Side-chain swaps in a minibinder against a Bacteroidales BFN domain-containing protein

The starting design was a 91-residue minibinder, modelled with two of its strands and one helix against a BFN domain-containing protein from Bacteroidales. All structures and outcomes described here were computed, and none came from an assay.

Target sequence: MDRIRLKVFGLSYNSMSQTGAYALVLAEENDTFRIPIIIGIAEAQSIAIHLEHLRSQRPLTHDLIKSLADQLGATLEEVYIYRWESGIFYSELRFRHGEEVLKIDSRTSDAIALALRYNCPIYVAPGVIAKTAIPVSDLETGEFSGKTTVEPGDAKSSSDDFTEEELTRMLDEAVKNEDYENASRYRDMLKAKRGE

Starting binder sequence: MSKSVRYRIRVYLGLNKEEYEKKPKHPDYEYELFNEKGNLIIMRMSIKYDEEDDDYYVNVNISSDNEELSEELVKLGVKFGRFYAFMVRSQ

Predicted complex (target, then binder):
Amino acid sequence: MDRIRLKVFGLSYNSMSQTGAYALVLAEENDTFRIPIIIGIAEAQSIAIHLEHLRSQRPLTHDLIKSLADQLGATLEEVYIYRWESGIFYSELRFRHGEEVLKIDSRTSDAIALALRYNCPIYVAPGVIAKTAIPVSDLETGEFSGKTTVEPGDAKSSSDDFTEEELTRMLDEAVKNEDYENASRYRDMLKAKRGE
Amino acid sequence: MSKSVRYRIRVYLGLNKEEYEKKPKHPDYEYELFNEKGNLIIMRMSIKYDEEDDDYYVNVNISSDNEELSEELVKLGVKFGRFYAFMVRSQ
């Protein structure tokens, strides 16, 4: 049985016909079917940051893994989604290290986050397709449209944006750096939070 | 002039206190990001409770040291806020 190549379609919502919601959607290369995968929030954010063409100043977990592998001379060459069982996807990272291929078991969400960073192919086993794929003709997609408000930020407008502990650390840092404008602002926010 | 620009975005979950407390706990997230042009974007996301509406929301504070990014900040903050809100509701 030959492996099928997938691409990352994106992060999507779908609750039509009571089928549930999906966070990460993979698509067959010619978009003839899609595989929805529910993933953790942090992994979804890591994937979304990459899809929006953003880079974290500090390495996220997946950036750190790539840096470590790169420094050790290993390169991720492909991801293989080889099993689905009881709602769980199983994936394998295939790193090249010299003439060897290292095979490392991984959650599929982490594997996809790494595949995006390495820009490497993603494959799936036919058995996983048989259990999880949804024909594109059967999939309706939409956007989350919950009530959303947007307002310009103002430190005086909401002490609720930060905890007392966060504000204390921000104040200490501002004072240490002689940033007295922000120090005054953070003191006012602390007073508001404390009911003073 | 290097002025900061910032937005506060709230994405409501549509969950009252009883419904939300059944969900797994979620940490706060803070990201220091660069776009393709190298501009710094800071985004913080947390879940807050609105007592008046008995509803929870994702609170997104997003900012940049480049005031020309106003539209990009709003688009990103809404996009990430909605993803986070959706995933919380789906759990």

Binder strand 1 paired, backbone to backbone, with target K147 to G153, and strand 2 did likewise with target R55 and Q57. Side chains from strand 2 and helix 2 lay against the target helix running from I41 to E52. Helix 2 also reached target L11, Y13, Y22 and F144. Each mutant was compared with the best design up to that point, called the parent sequence.

The first mutant, F to M at position 83 with M to F at position 87, was predicted to improve binding. Both sites lay on helix 2. Binder F83 had touched target L11 and Y13, whereas M83 met Y22, A44 and Q45. Binder F87 kept the methionine's contacts with target G40 and I41, gave up A23, and added Y22, I39 and A44. Trading the places of ring and flexible chain may have fitted this largely nonpolar surface better. The pair was carried forward as the parent sequence.

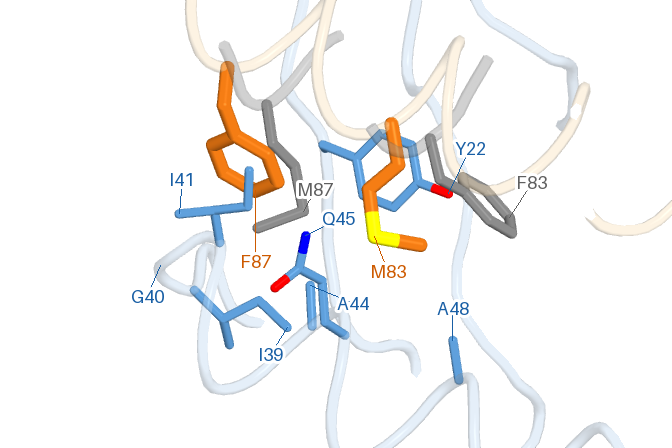
Binder swaps F to M at position 83 and M to F at position 87 near target Y22, I41, A44 and Q45, with old side chains gray, new ones orange and target residues blue. Here and below, any dashes link polar atoms that lie close in one sampled model; the text follows the consensus of the predictions, so the two can differ.

For Y to T at position 29 with F to P at position 34, predicted binding went sharply downward, and the mutant could not be placed reliably on the target. In the parent sequence, binder Y29 had covered target I41 and Q45, and F34 had made a backbone hydrogen bond with R55. Threonine is much shorter than tyrosine and proline lacks a backbone NH, so either could have disrupted the strand 2 interface.

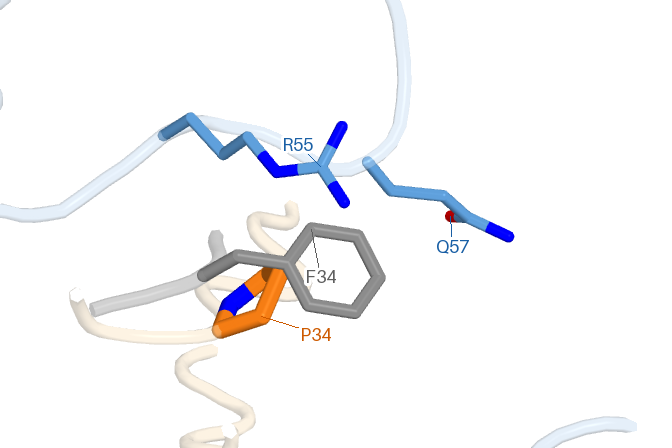
The F to P swap at binder position 34, with target R55 and Q57.

Swapping R to N at position 10, F to Q at position 34 and N to R at position 59 likely left complex formation unaffected. The pose shifted. Binder N10 lost the salt bridge to target E151 but hydrogen-bonded to S157, and R59 formed a new salt bridge with D161. Binder Q34 retained the backbone bond to target R55, suggesting that the ring was dispensable. The parent sequence was kept.

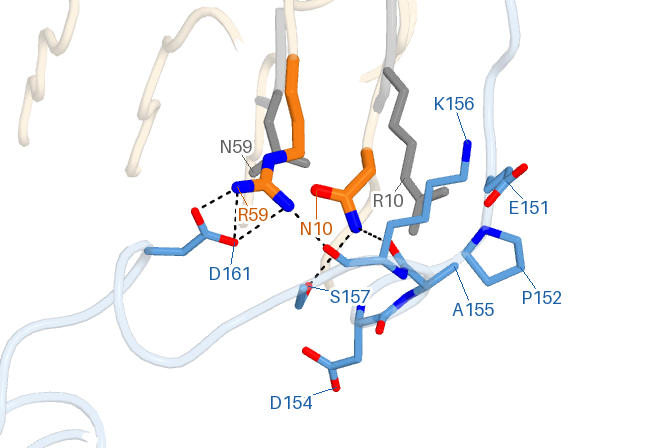
Binder swaps R to N at position 10 and N to R at position 59, with target E151, S157 and D161.

For E to Y at position 32, E to S at position 36 and I to W at position 42, the prediction was little change in binding. Binder Y32 kept the backbone bond to target Q57 and reached F162 and E166, while W42 on strand 3 met D161 and F162. The shorter loop residue S36 only grazed target H53. Extra aromatic contact in this region brought no evident net gain.

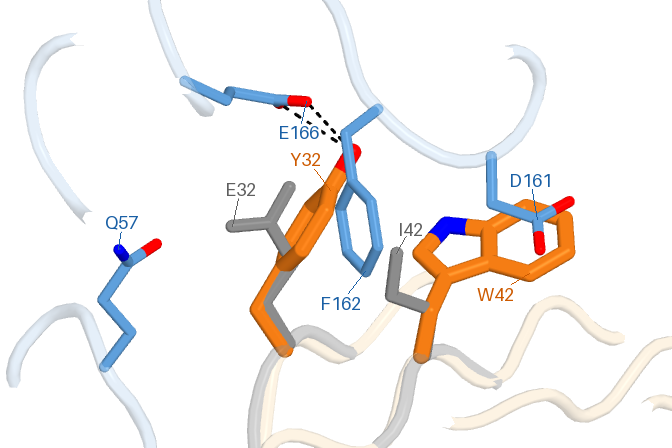
Binder swaps E to Y at position 32 and I to W at position 42, with target Q57, D161, F162 and E166.

When the binder took on R to D at position 10 and Y to M at position 12, its predicted engagement was preserved. The charge reversal removed the salt bridge to target E151, but both strand 1 residues kept their backbone bonds, to target T149 and K147. The pairing here probably depended more on main chain than on side chains.

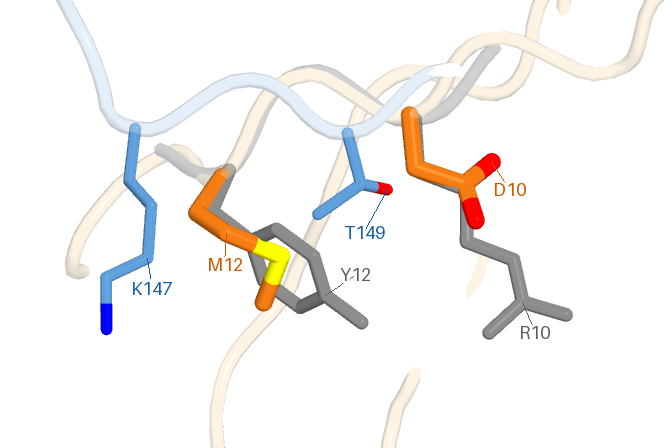
Binder swaps R to D at position 10 and Y to M at position 12, with target K147 and T149.

With Y to F at position 7 and L to I at position 33, binding was predicted to be severely compromised. Binder F7 still touched target P152 but no longer V150. Binder L33 had nestled against target I49, L54 and S56, whereas I33 met only R55 and S56. Branching closer to the backbone may have kept isoleucine from the nonpolar I49 and L54, although neither swap was tested alone.

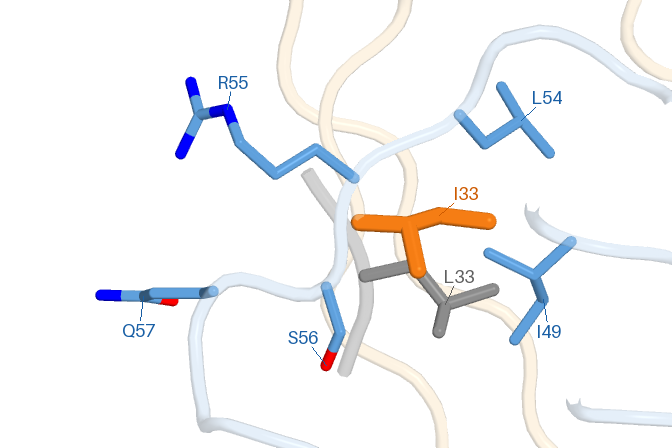
The L to I swap at binder position 33, with target I49, L54, R55 and S56.

The predicted direction for E to I at position 36, M to F at position 45 and R to Q at position 89 was downward. Binder I36 lost most of the contact with target H53. Position 45 on strand 3 remained marginal to target Q45, and Q89 on helix 2 stayed against F144. Binder Y29 also lost target I41, but these small changes gave no clear explanation.

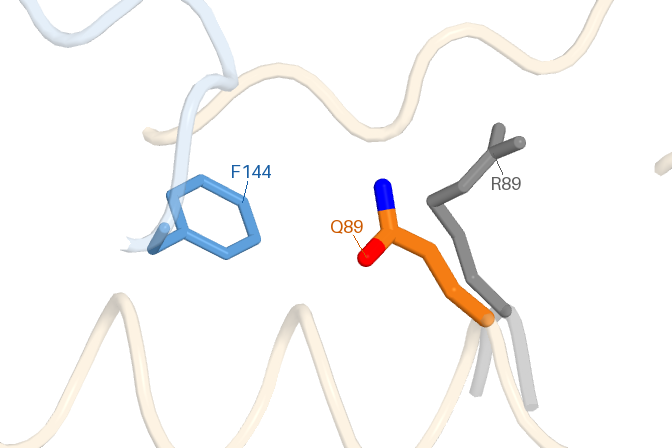
The R to Q swap at binder position 89, with target F144.

The combination of K to E at position 3, Y to M at position 31 and R to E at position 82 likely had little effect on complex formation. Binder position 3 stayed off the interface. Binder M31 still touched target Q45 but lacked the tyrosine's hydrogen bond to it and its contacts with I49 and L60. Binder E82 remained against target F144 without the salt bridge to E143. Neither polar interaction appeared essential.

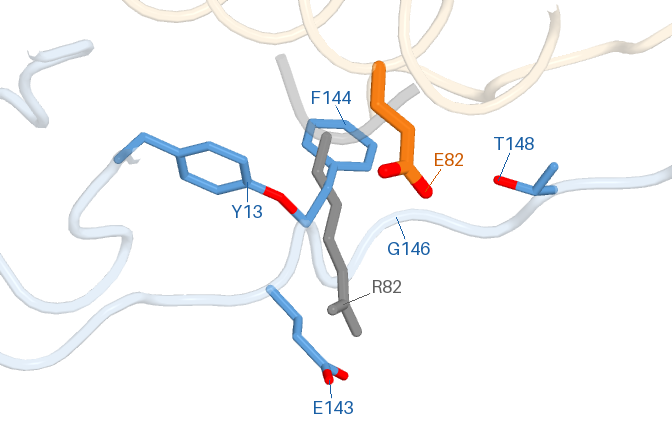
The R to E swap at binder position 82, with target E143 and F144.

Examined together, F to W at position 34, D to W at position 53 and F to Y at position 80 were predicted to reduce binding greatly. Binder W34 kept its contacts and added target S56, while loop residue W53 lost a faint contact with K147. On helix 2, Y80 stayed against target Q45, A48 and I49 and hydrogen-bonded to the I49 backbone. The contacts did not account for the drop; a bulkier ring at 34 or a hydroxyl in a nonpolar site may have been costly.

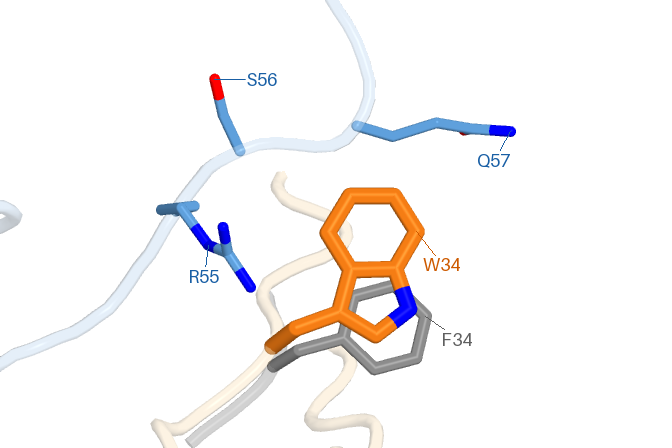
The F to W swap at binder position 34, with target R55, S56 and Q57.

Given Y to T at position 29 and F to H at position 87, the binder was expected to engage the target less well. Binder T29 lost target I41 and scarcely reached Q45. Of the patch that binder F87 had covered, target Y22, I39, G40, I41 and A44, the more polar H87 retained only I41. Both swaps thus withdrew nonpolar surface from around the target helix, a plausible cause.

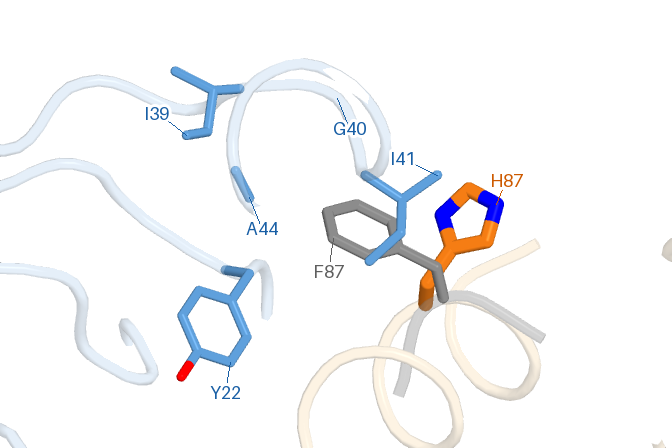
The F to H swap at binder position 87, with target Y22, I39, G40, I41 and A44.

Making Y to D at position 7, F to Y at position 34 and E to F at position 36 severely compromised predicted binding. Binder D7 lost target V150 and P152, nonpolar partners ill suited to a carboxylate. The pose moved: binder Y34 turned to target I49 and L54, F36 went from H53 to L54, and the backbone bonds to Q57 and R55 passed to binder L33 and N35. Strand 2 had apparently slipped by one residue, perhaps to a poorer fit.

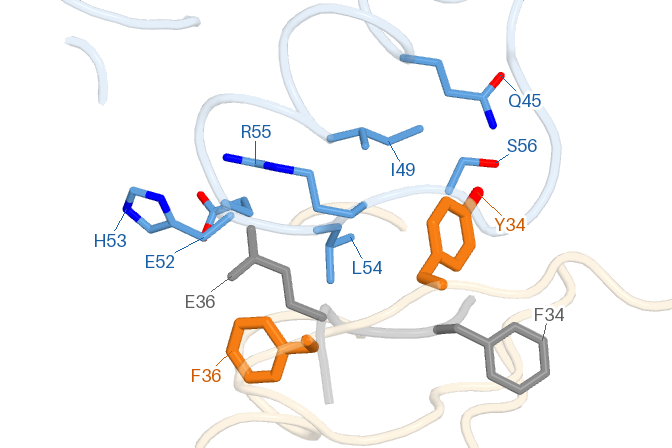
Binder swaps F to Y at position 34 and E to F at position 36, with target I49, H53, L54 and R55.

For Y to L at position 31, E to D at position 32 and D to E at position 53, predicted binding moved in neither direction. Binder L31 lost target Q45 and L60 and only brushed I49, D32 kept the backbone bond to Q57, and E53 made no lasting contact. Despite its many contacts, binder Y31 again seemed replaceable by a nonpolar chain.

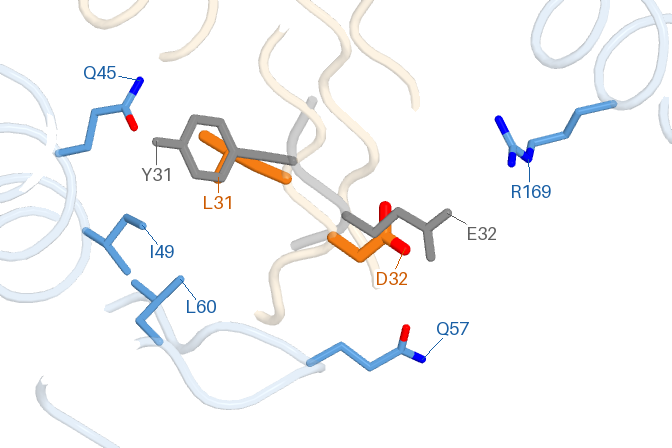
Binder swaps Y to L at position 31 and E to D at position 32, with target Q45, I49, Q57 and L60.

Swapping K to L at position 3, F to Q at position 34 and D to F at position 53 likely left complex formation as it was. The new residues at 3 and 53 lay clear of the target. Binder Q34 gave up the ring's contacts with target R55 and Q57 but held the backbone bond. Glutamine had now been tolerated here twice, whereas proline, tryptophan and tyrosine had each appeared in a much poorer mutant.

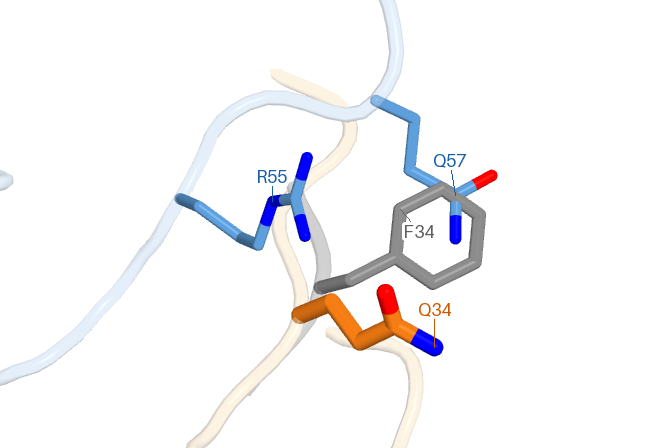
The F to Q swap at binder position 34, with target R55 and Q57.

For L to Y at position 33 with N to R at position 59, the prediction was greatly reduced binding. Binder Y33 kept the leucine's partners and added target R55, but binder Y29 lost target Q45 and Y31 lost I49. On strand 4, R59 only grazed target D160. That arginine had been tolerated earlier, so suspicion fell on position 33, where neither isoleucine nor tyrosine seemed to match the shape of leucine.

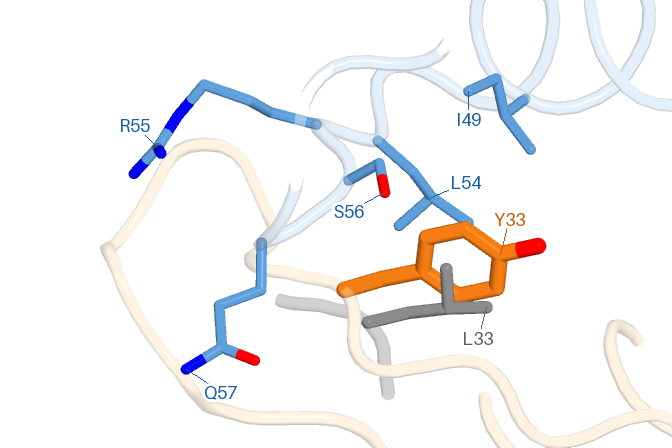
The L to Y swap at binder position 33, with target I49, L54, R55 and S56.

With R to S at position 6, Y to H at position 7 and R to W at position 8, predicted engagement was preserved. Binder S6 lost target D154, and H7 lost V150 and only skimmed P152. The backbone bonds from binder positions 6 and 8 to target G153 and E151 survived, which probably sufficed. This tolerance of histidine at 7 also pointed to position 33 as the likelier problem when phenylalanine was tried at 7.

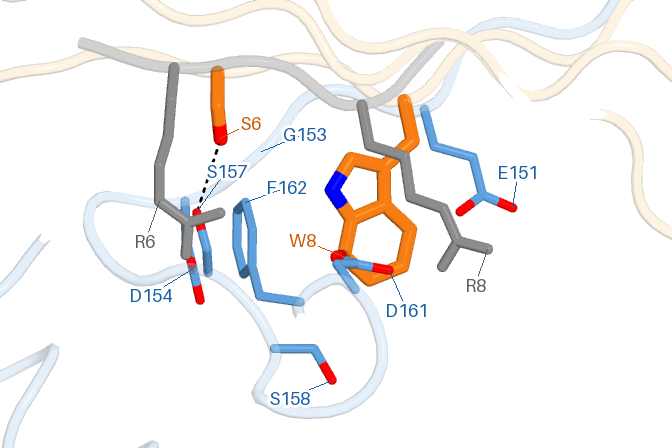
Binder swaps R to S at position 6 and R to W at position 8, with target E151, G153 and D154.

Binding was predicted to be essentially untouched by R to H at position 44, K to R at position 48 and K to N at position 79. On strand 3, binder H44 exchanged a salt bridge with target E166 for a hydrogen bond and lost the D161 backbone. Binder R48, previously without a partner, reached target E166 and the D160 backbone. Binder N79 gave up the salt bridge to target E52. These polar contacts may have offset one another or contributed little.

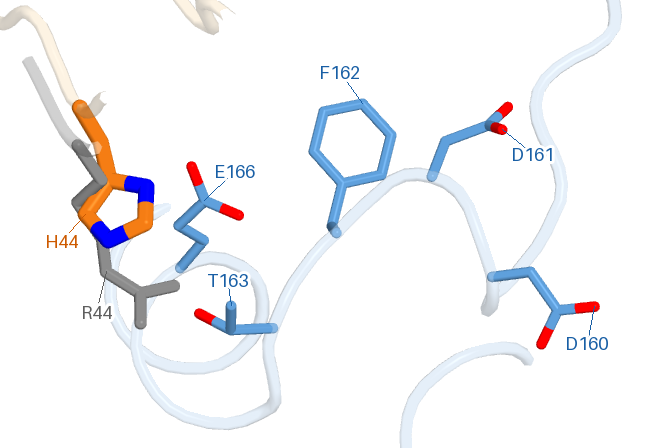
The R to H swap at binder position 44, with target D161 and E166.

With Y to N at position 29 and M to Q at position 83, predicted binding went steeply downward. Binder N29 lost target I41 and hardly reached Q45, while Q83 kept Y22 but lost A44 and Q45. Polar amides probably covered this helix face poorly. Every mutant lacking binder Y29 had fared worse, though always alongside another swap.

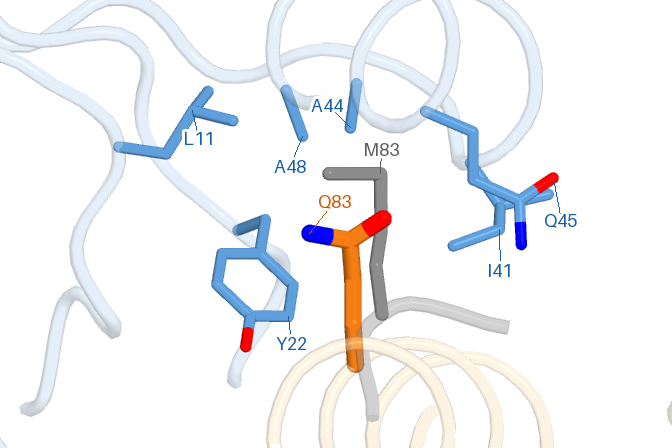
The M to Q swap at binder position 83, with target Y22, A44 and Q45.

Swapping K to E at position 48, V to I at position 78 and F to A at position 86 likely favored complex formation. Binder position 48 made no stable contact before or after. On helix 2, I78 reached target V150, which valine had only brushed. Binder A86 kept target Y13, Y22 and F144 but released G20 and A21, while binder Y29 and Y84 lost target I41 and F87 lost Y22. Better filling at 78, relief of crowding at 86 or both may have helped, but the swaps were not separated. All three were carried forward.

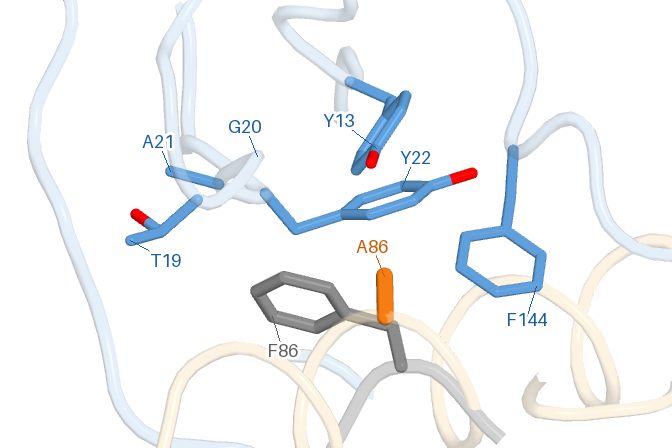
The F to A swap at binder position 86, with target Y13, G20, A21, Y22 and F144.

That mutant was the best design overall, carrying E48, I78, M83, A86 and F87. Its interface was modelled with confidence, and it was predicted to bind far better than the starting design.

Final binder sequence: MSKSVRYRIRVYLGLNKEEYEKKPKHPDYEYELFNEKGNLIIMRMSIEYDEEDDDYYVNVNISSDNEELSEELVKLGIKFGRMYAAFVRSQ

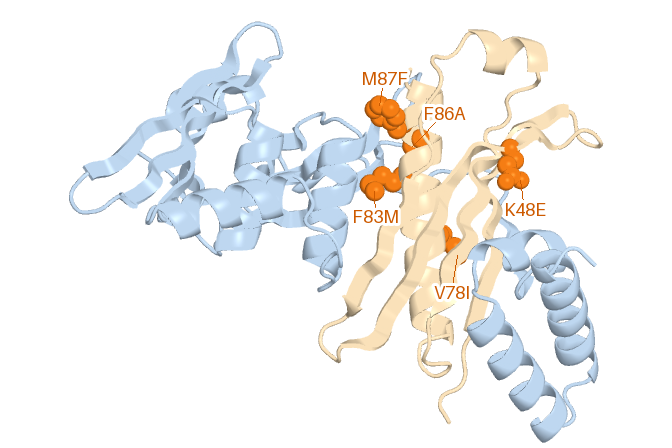
The final complex, with the target pale blue, the binder pale orange and side chains that differ from the start as orange spheres.

The predictions favored two paired strand edges with a closely fitted nonpolar surface between them. Binder positions 6, 8, 10, 12, 32 and 34 supplied backbone hydrogen bonds and accepted varied side chains, and most salt bridges tested appeared expendable. On strand 2, the preference was for tyrosine at 29 against target Q45, leucine at 33 against I49 and L54, and phenylalanine or glutamine at 34. On helix 2, it was for isoleucine at 78 against target V150, phenylalanine at 80 against A48 and I49, methionine at 83 against Y22 and A44, alanine at 86 beside Y13 and F144, and phenylalanine at 87 against I41.

Because swaps came in groups, the warnings remained inferences. The predictions argued against short polar residues at binder position 29, isoleucine or tyrosine at 33, proline or larger rings at 34, and polar replacements at 83 and 87. Aspartate at 7, large nonpolar residues at 36 and tyrosine at 80 also appeared only in poorer mutants.